# Swapping side chains on a minibinder for an SGNH esterase domain

The starting design was a helical minibinder of 63 residues, modelled against an SGNH hydrolase-type esterase domain-containing protein from Methylobacteriaceae.

Target: MRNGGRLGIAAMVASLWISPGAQAACMVVGDSVGVGIGMALKGVCSTSAKVGISSTAVAERVRAGGHWTIASLGSNDFPRGIQPAQRVQSEARVRGALATVSAKAGDHLLLVLPANGARGLVQSWAASNGVKTVSFAPGGDNIHPRNYAALAQEIRSRIGE

Starting design: DEDDNIARIFYALFKLADKANQSVSDYIKERGLTPETLLDLLKKEGFDVSGYTKDLEDLLKYM

Co-folded model of the target and the binder:
């Protein structure tokens, strides 16, 4: 039973040769935070993101597949001065978007927690549904990461590259 | 704890749009910002963005 001694595969660089661009290991979907993450993960993940979009619009960008999905949402669903009834409606839309993202992405899903008021909602939903999350240190606007490279490096670690 | 290049660009751009009472998308569209004119605008606002041209090109693809 000693046929498995050939672990030399770990030393082979052939796997590095077969992964360039032709098959992205992951997909970033999101709003402006997702844009920045996608820029920092260029060459590693594909990116479908747009500045200023709602969580519902982010969910529409998710594609089913075996790849990791890095989803950033929740930063554009609660405009300043939102009234209590409108906030309830926006919370429902964010929960619906999260459900859609999770259903499309499957087990290989990593949610980027927003820095603002949606953070608790997303974090609680993820915990209740067994979905993994990642956090970032926000910059001066309390919306965007202060260091996208550090966040991208953490994401790569979490998804195995 | 230091902001990286992408973070500095986002902070500056969103700050400028907010001062103009506009979304970032409208801010860029109304001014016809290209990577070159955005670079000049950020420099004028005091952000050292030498070497950021590639990042600005990438950013504009997502507007």
């Amino acid at each position: 039973m000693r046929n498995g001694g050939r672990l030399g595969i770990a030393a082979m660089v052939a796997s590095l040769w077969i992964s360039p661009g032709a098959q992205a290991a992951c997909m970033v979907v999101g709003d402006s935070v997702g844009v920045g993450i996608g820029m920092a993960l260029k060459g590693v993940c594909s990116t479908s993101a747009k500045v200023g979009i709602s969580s519902t619009a982010v969910a529409e960008r998710v594609r089913a597949g075996g790849h990791w999905t890095i989803a950033s949402l929740g930063s554009n669903d609660f405009p300043r001065g939102i009234q209590p009834a409108q906030r309830v409606q926006s919370e429902a839309r964010v929960r619906g978007a999260l459900a859609t993202v999770s259903a499309k992405a499957g087990d290989h899903l990593l949610l980027v927690l927003p820095a603002n008021g949606a953070r608790g909602l997303v974090q609680s939903w993820a915990a209740s549904n067994g979905v993994k999350t990642v956090s970032f240190a926000p910059g001066g606007d309390n919306i965007h990461p202060r260091n996208y490279a550090a966040l991208a490096q953490e994401i790569r670690s979490r998804i195995g590259e | 704890d230091e902001d990286d290049n992408i973070a500095r660009i986002f902070y500056a751009l969103f700050k400028l749009a907010d001062k103009a009472n506009q979304s970032v998308s409208d801010y860029i569209k109304e001014r016809g910002l290209t990577p070159e004119t955005l670079l000049d605008l950020l420099k004028k606002e005091g952000f050292d963005v030498s070497g950021y041209t590639k990042d600005l090109e990438d950013l504009l693809k997502y507007m």

The binder's opening loop lay along the target's Arg146 to Ala149. Helix 1 set Ile6, Phe10 and Phe14 against a surface that included the target's Val35, Met39, His144 and Tyr148, while helix 4 and the tail reached the target's Met39 and Val51.

All structures and binding changes here came from computer predictions, not experiments. Each mutant was made from the running best and compared with it, and only improvements were carried forward.

## Glu2 to Pro, Ala7 to Gly

Proline in place of Glu2 and glycine in place of Ala7 were together expected to help, giving a new running best. Proline kept the backbone hydrogen bond to the target's Asn147 and may have stiffened the loop. Glycine only grazed the target's Arg146 and Tyr148, where alanine had rested. Neither swap was tested alone.

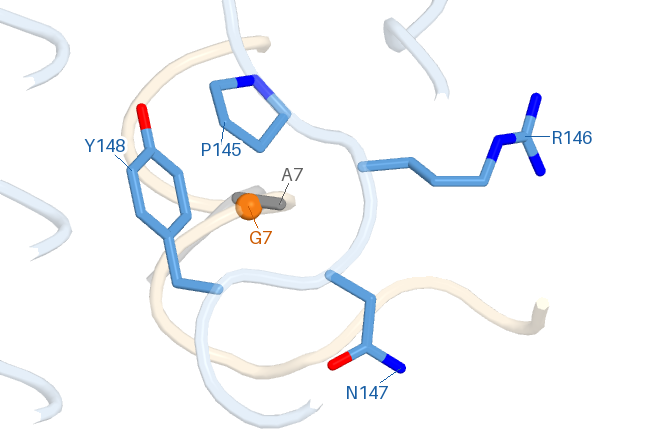
Ala7 (gray) to glycine (orange), with target Pro145, Arg146, Asn147 and Tyr148 (blue). These views use one predicted model apiece and draw its polar contacts as dashes; the text follows the consensus of the predictions, so the two can differ.

## Asp4 to Ser, Asp55 to Asn

Serine in place of Asp4, with asparagine in place of Asp55, was expected to hurt badly. No reliable pose emerged. Asp4 had hydrogen-bonded to the target's backbone at Tyr148 and Ala149, whereas Asp55 hardly reached the target, making position 4 the likelier cause.

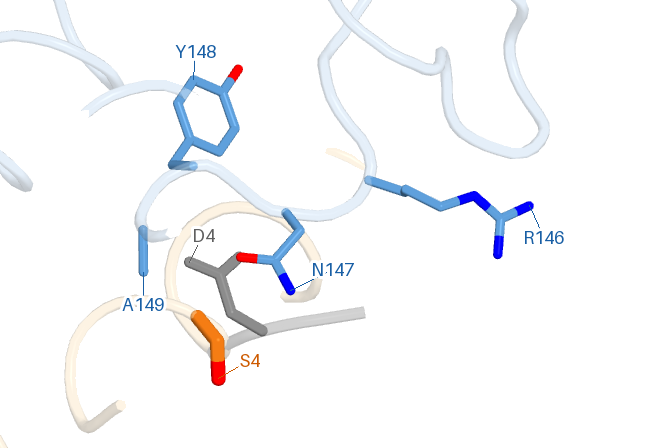
Asp4 to serine, overlaid on the earlier pose, with target Arg146 to Ala149.

## Phe10 to His

Histidine in place of Phe10 was expected to hurt greatly. The new ring hydrogen-bonded to the target's Tyr148 but left its Ser32, Val35 and Gly36. A polar ring probably suited this largely nonpolar patch poorly.

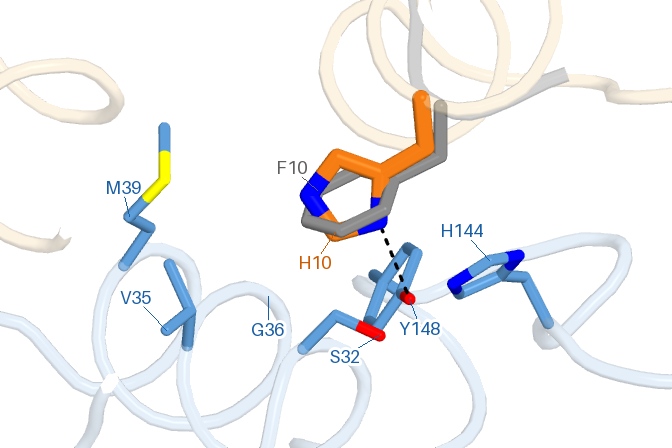
Phe10 to histidine, with target Ser32, Val35, Gly36 and Tyr148.

## Leu42 to Met

The mutant with methionine in place of Leu42 was expected to help and became the running best. Neither side chain made lasting contact with the target from this spot in helix 3, so the contacts did not explain the gain.

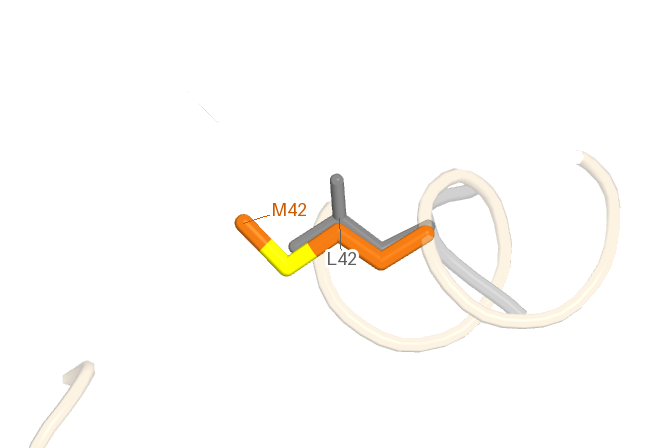
Leu42 to methionine, with no target residue near enough to draw.

## Pro2 to Ile

Isoleucine in place of Pro2 was expected to hurt severely. Proline's backbone had bonded to the target's Asn147, but this mutant could not be placed with confidence. A side chain branching so near the backbone may have disturbed the loop's shape.

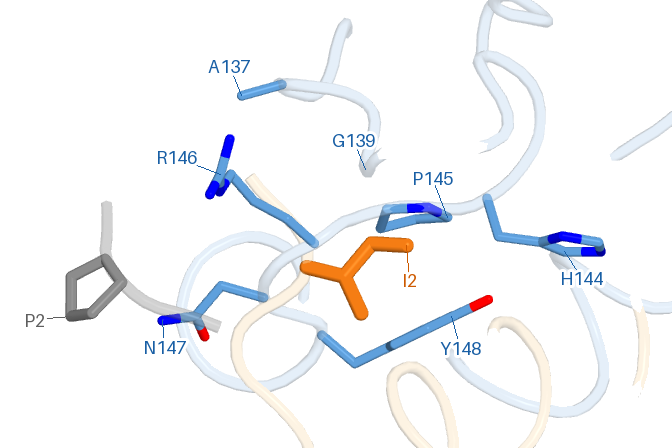
Pro2 to isoleucine, overlaid on the earlier pose, with target His144 to Tyr148.

## Ile9 to Val, Met63 to Ile

Valine in place of Ile9 and isoleucine in place of Met63 were expected to help, and both joined the running best. The shorter valine lost a faint touch on the target's Met39, while isoleucine at the tail still leaned on the target's Val51. These small changes did not reveal which swap mattered.

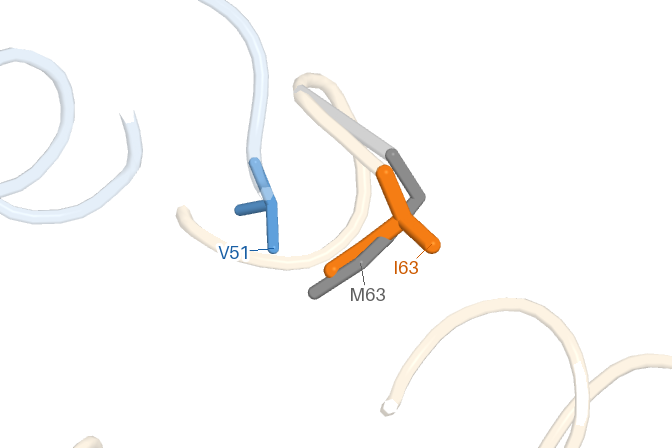
Met63 to isoleucine, beside target Val51.

## Phe14 to Leu

Leucine in place of Phe14 was expected to hurt badly. The ring had lain against the target's Ser32, Val51 and His144, and the mutant found no convincing pose. Being hydrophobic was apparently not enough at this helix 1 position.

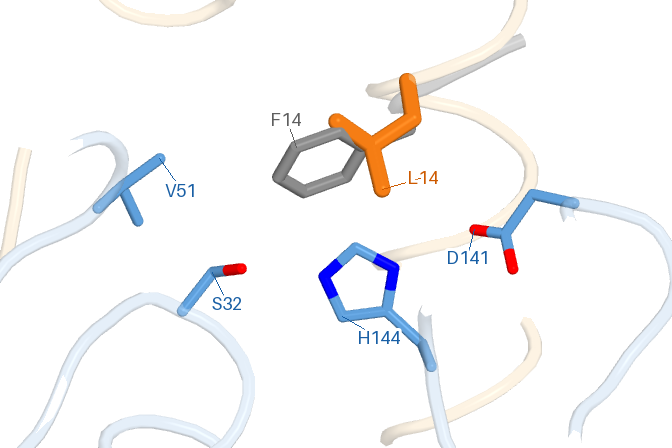
Phe14 to leucine, with target Ser32, Val51, Asp141 and His144.

## Asp3 to Tyr

Tyrosine in place of Asp3 was expected to make little difference and was not kept. It traded a salt bridge with the target's Arg146 for packing there and a hydrogen bond to the target's Gly140 backbone. The binder's Tyr11 also left the target's Asp141, so gains and losses may have cancelled.

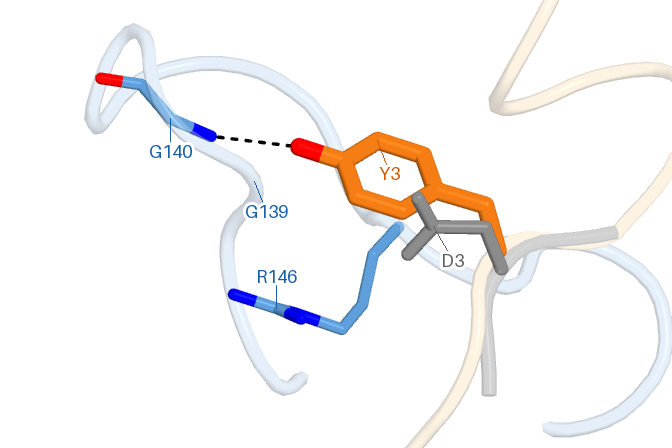
Asp3 to tyrosine, with target Gly139, Gly140 and Arg146.

## Tyr62 to Ser

In helix 4, serine in place of Tyr62 was expected to hurt. The backbone hydrogen bond to the target's Val51 survived, as did contact with its Val35, but serine fell short of its Thr47. The ring's reach seemed to count.

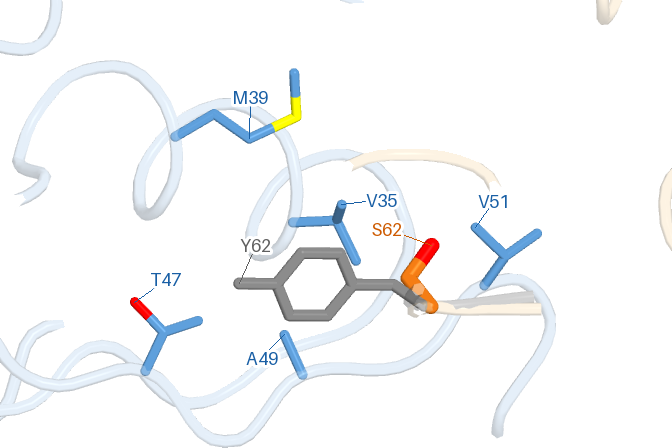
Tyr62 to serine, with target Val35, Thr47 and Val51.

## Phe14 to Gln, Asp55 to Glu

Glutamine in place of Phe14, paired with glutamate in place of Asp55, was expected to hurt greatly. Glutamine met the target's Tyr148 instead of the ring's old partners, glutamate held no contact, and the binder's Leu59 came off the target's Met39. This suggested that the whole binder had shifted.

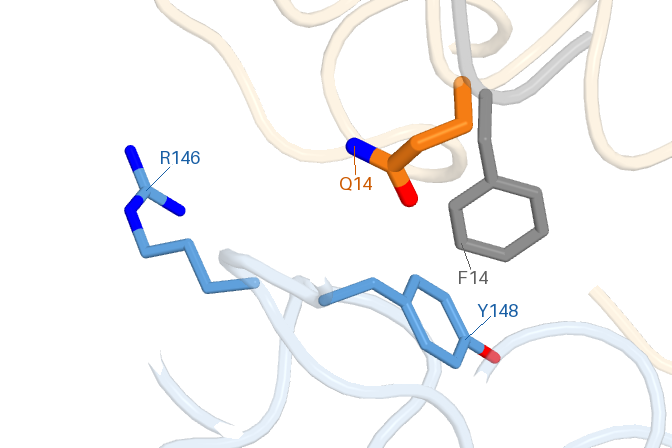
Phe14 to glutamine, with the old binder overlaid on the new pose, near target Arg146 and Tyr148.

## Phe14 to Gln, Asp58 to Glu

Glutamine in place of Phe14, now with glutamate in place of Asp58, was expected to neither help nor hurt. Glutamine settled against the target's Asp141 and Ile143, and the longer acid formed a salt bridge with the target's Lys42. Phe14 was thus replaceable in this pairing, perhaps because the bridge compensated.

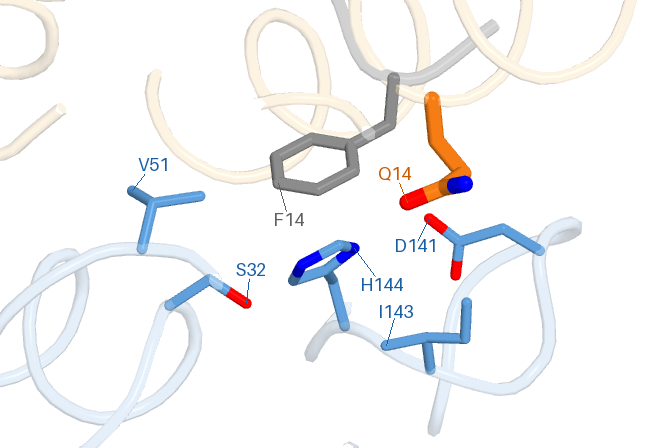
Phe14 to glutamine, with target Ser32, Val51, Asp141, Ile143 and His144.

## Pro2 to Ala, Phe10 to Leu

Alanine in place of Pro2 and leucine in place of Phe10 were expected to change little. Alanine preserved the backbone bond to the target's Asn147. Leucine retained only the target's Tyr148, but the binder's Ile6 picked up the target's Gly36. Given the histidine result, nonpolar character may have mattered more than a ring.

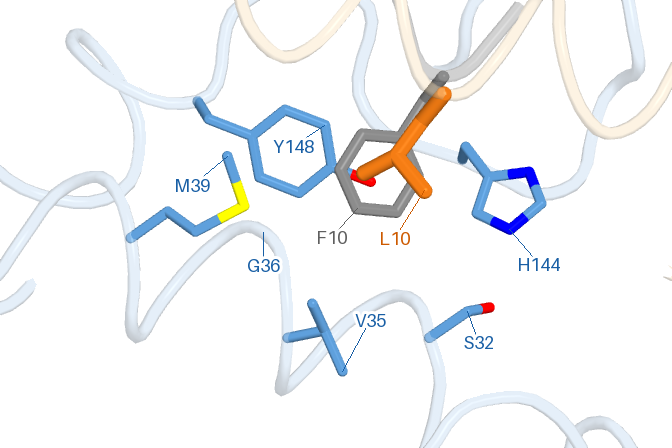
Phe10 to leucine, with target Val35, Gly36, Met39 and Tyr148.

## Asp1 to Asn, Asp55 to Thr

Asparagine in place of Asp1, with threonine in place of Asp55, was expected to hurt. Both positions had at most glancing contacts before and after. However, the binder's Asp4 lost its backbone bond to the target's Arg146, suggesting an indirect effect on the loop.

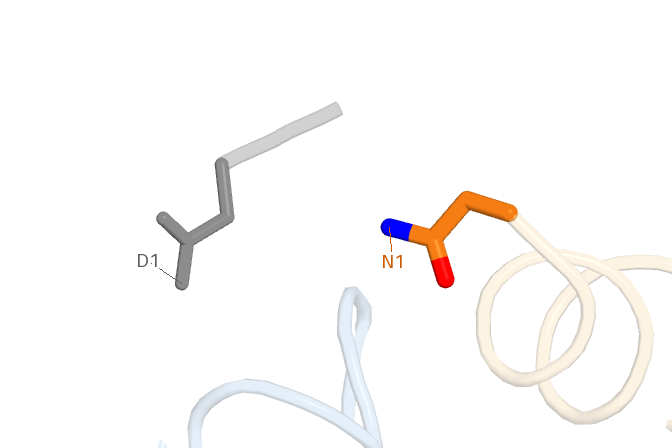
Asp1 to asparagine, with the old binder overlaid on the new pose and no target residue nearby.

## Asp58 to Met, Leu59 to Phe

Together, methionine in place of Asp58 and phenylalanine in place of Leu59 were expected to hurt severely. Both original residues had pressed on the target's Met39, and the mutant had no dependable pose. The added bulk may have crowded helix 4 off that surface.

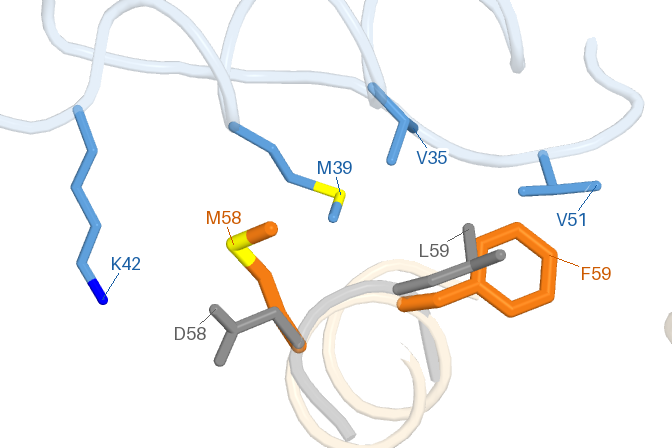
Asp58 to methionine and Leu59 to phenylalanine, overlaid on the earlier pose, with target Val35, Met39, Lys42 and Val51.

## Tyr11 to His, Asp58 to Asn

Histidine in place of Tyr11 and asparagine in place of Asp58 were expected to be roughly neutral. Histidine gave up the target's Gly140 and Asp141, while asparagine stayed on its Met39. Neither the tyrosine's packing nor the aspartate's charge appeared essential.

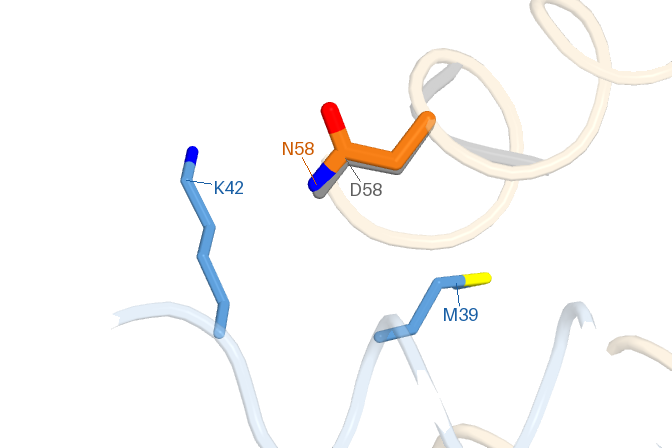
Asp58 to asparagine, with target Met39 and Lys42.

## Asp3 to Ala, Ile6 to Gly

Alanine in place of Asp3, with glycine in place of Ile6, was expected to hurt badly, and the pose became uncertain. The swaps removed the acid that paired with the target's Arg146 and the hydrophobic side chain covering its Met39, Ala40 and Tyr148. Glycine may also have loosened helix 1.

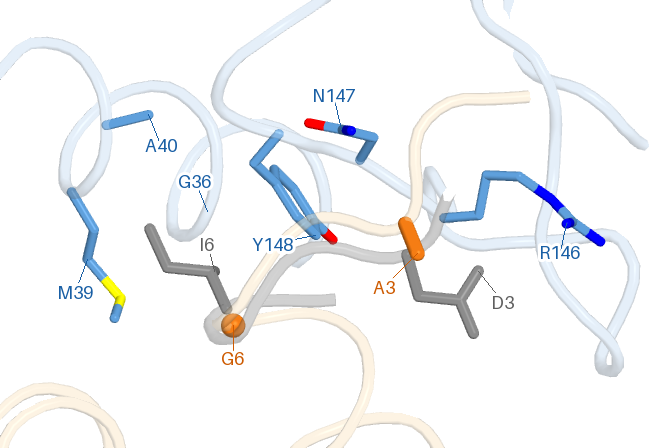
Asp3 to alanine and Ile6 to glycine, overlaid on the earlier pose, with target Met39, Ala40, Arg146 and Tyr148.

## Asp3 to Ala

On its own, alanine in place of Asp3 was expected to have little effect. The salt bridge went, but alanine nestled against the target's Arg146 and Asn147, with a backbone bond to the former. That pointed to the loss of Ile6 as the previous mutant's main problem.

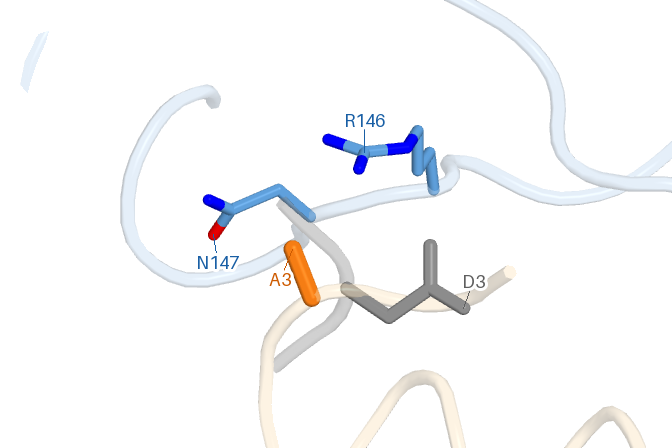
Asp3 to alanine, with target Arg146 and Asn147.

## Asp4 to Asn

Asparagine in place of Asp4 was expected to hurt greatly. Though similar in size, the amide lost the hydrogen bond to the target's Ala149, and the binder's Pro2 and Asp3 lost their bonds too. Aspartate's two charged oxygens probably suited the backbone NH groups at the start of this target helix.

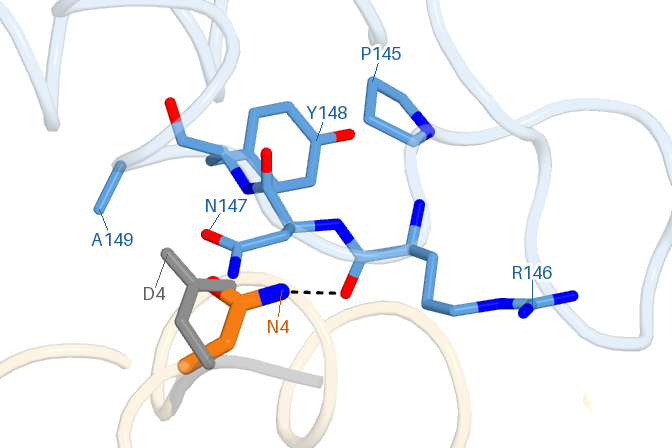
Asp4 to asparagine, with target Pro145 to Ala149.

## Asp18 to Pro, Ile63 to Leu

Proline in place of Asp18 and leucine in place of Ile63 were expected to hurt. Leucine still touched the target's Val51, but the salt bridge from position 18 to the target's Arg80 vanished, and the binder's Phe14 left the target's Ser32. Proline may have distorted helix 1, though neither swap was isolated.

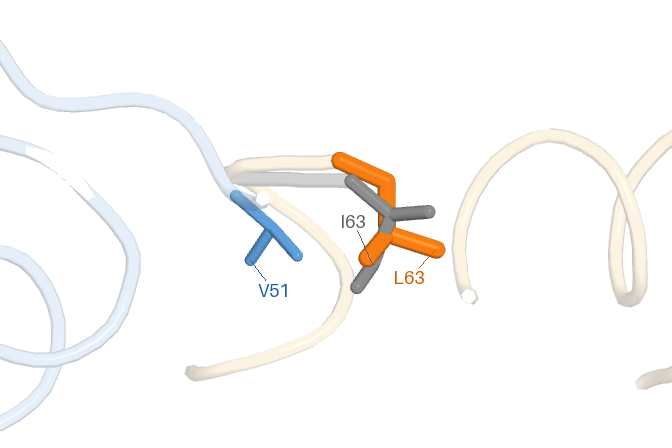
Ile63 to leucine, beside target Val51.

## What the predictions favored

The overall best design carried Pro2, Gly7, Val9, Met42 and Ile63. Together these swaps were expected to help greatly relative to the start, and the interface was modelled with confidence.

Final design: DPDDNIGRVFYALFKLADKANQSVSDYIKERGLTPETLLDLMKKEGFDVSGYTKDLEDLLKYI

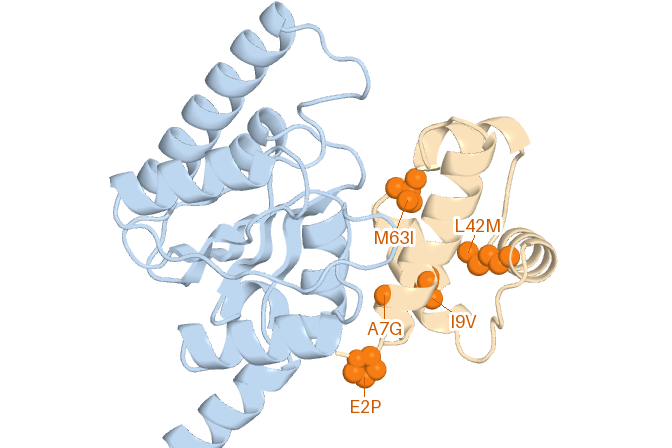
The final complex, with the target pale blue, the binder pale orange and changed side chains as orange spheres.

The predictions favored aspartate at binder position 4 to grip the target's backbone at Tyr148 and Ala149, and hydrophobic side chains at 6 and 10 to cover the area around the target's Met39 and Tyr148. At the binder's other end, they favored leucine at 59, tyrosine at 62 and a nonpolar tail on the target's Val51. Phenylalanine was the safest choice at 14, where glutamine held up only alongside glutamate at 58. Positions 3 and 11 were more forgiving.

The swaps to avoid in the binder were asparagine at 4, glycine at 6, histidine at 10, isoleucine at 2, leucine at 14 and serine at 62. Paired swaps also argued, less directly, against serine at 4, proline at 18 and added hydrophobic bulk at 58 and 59.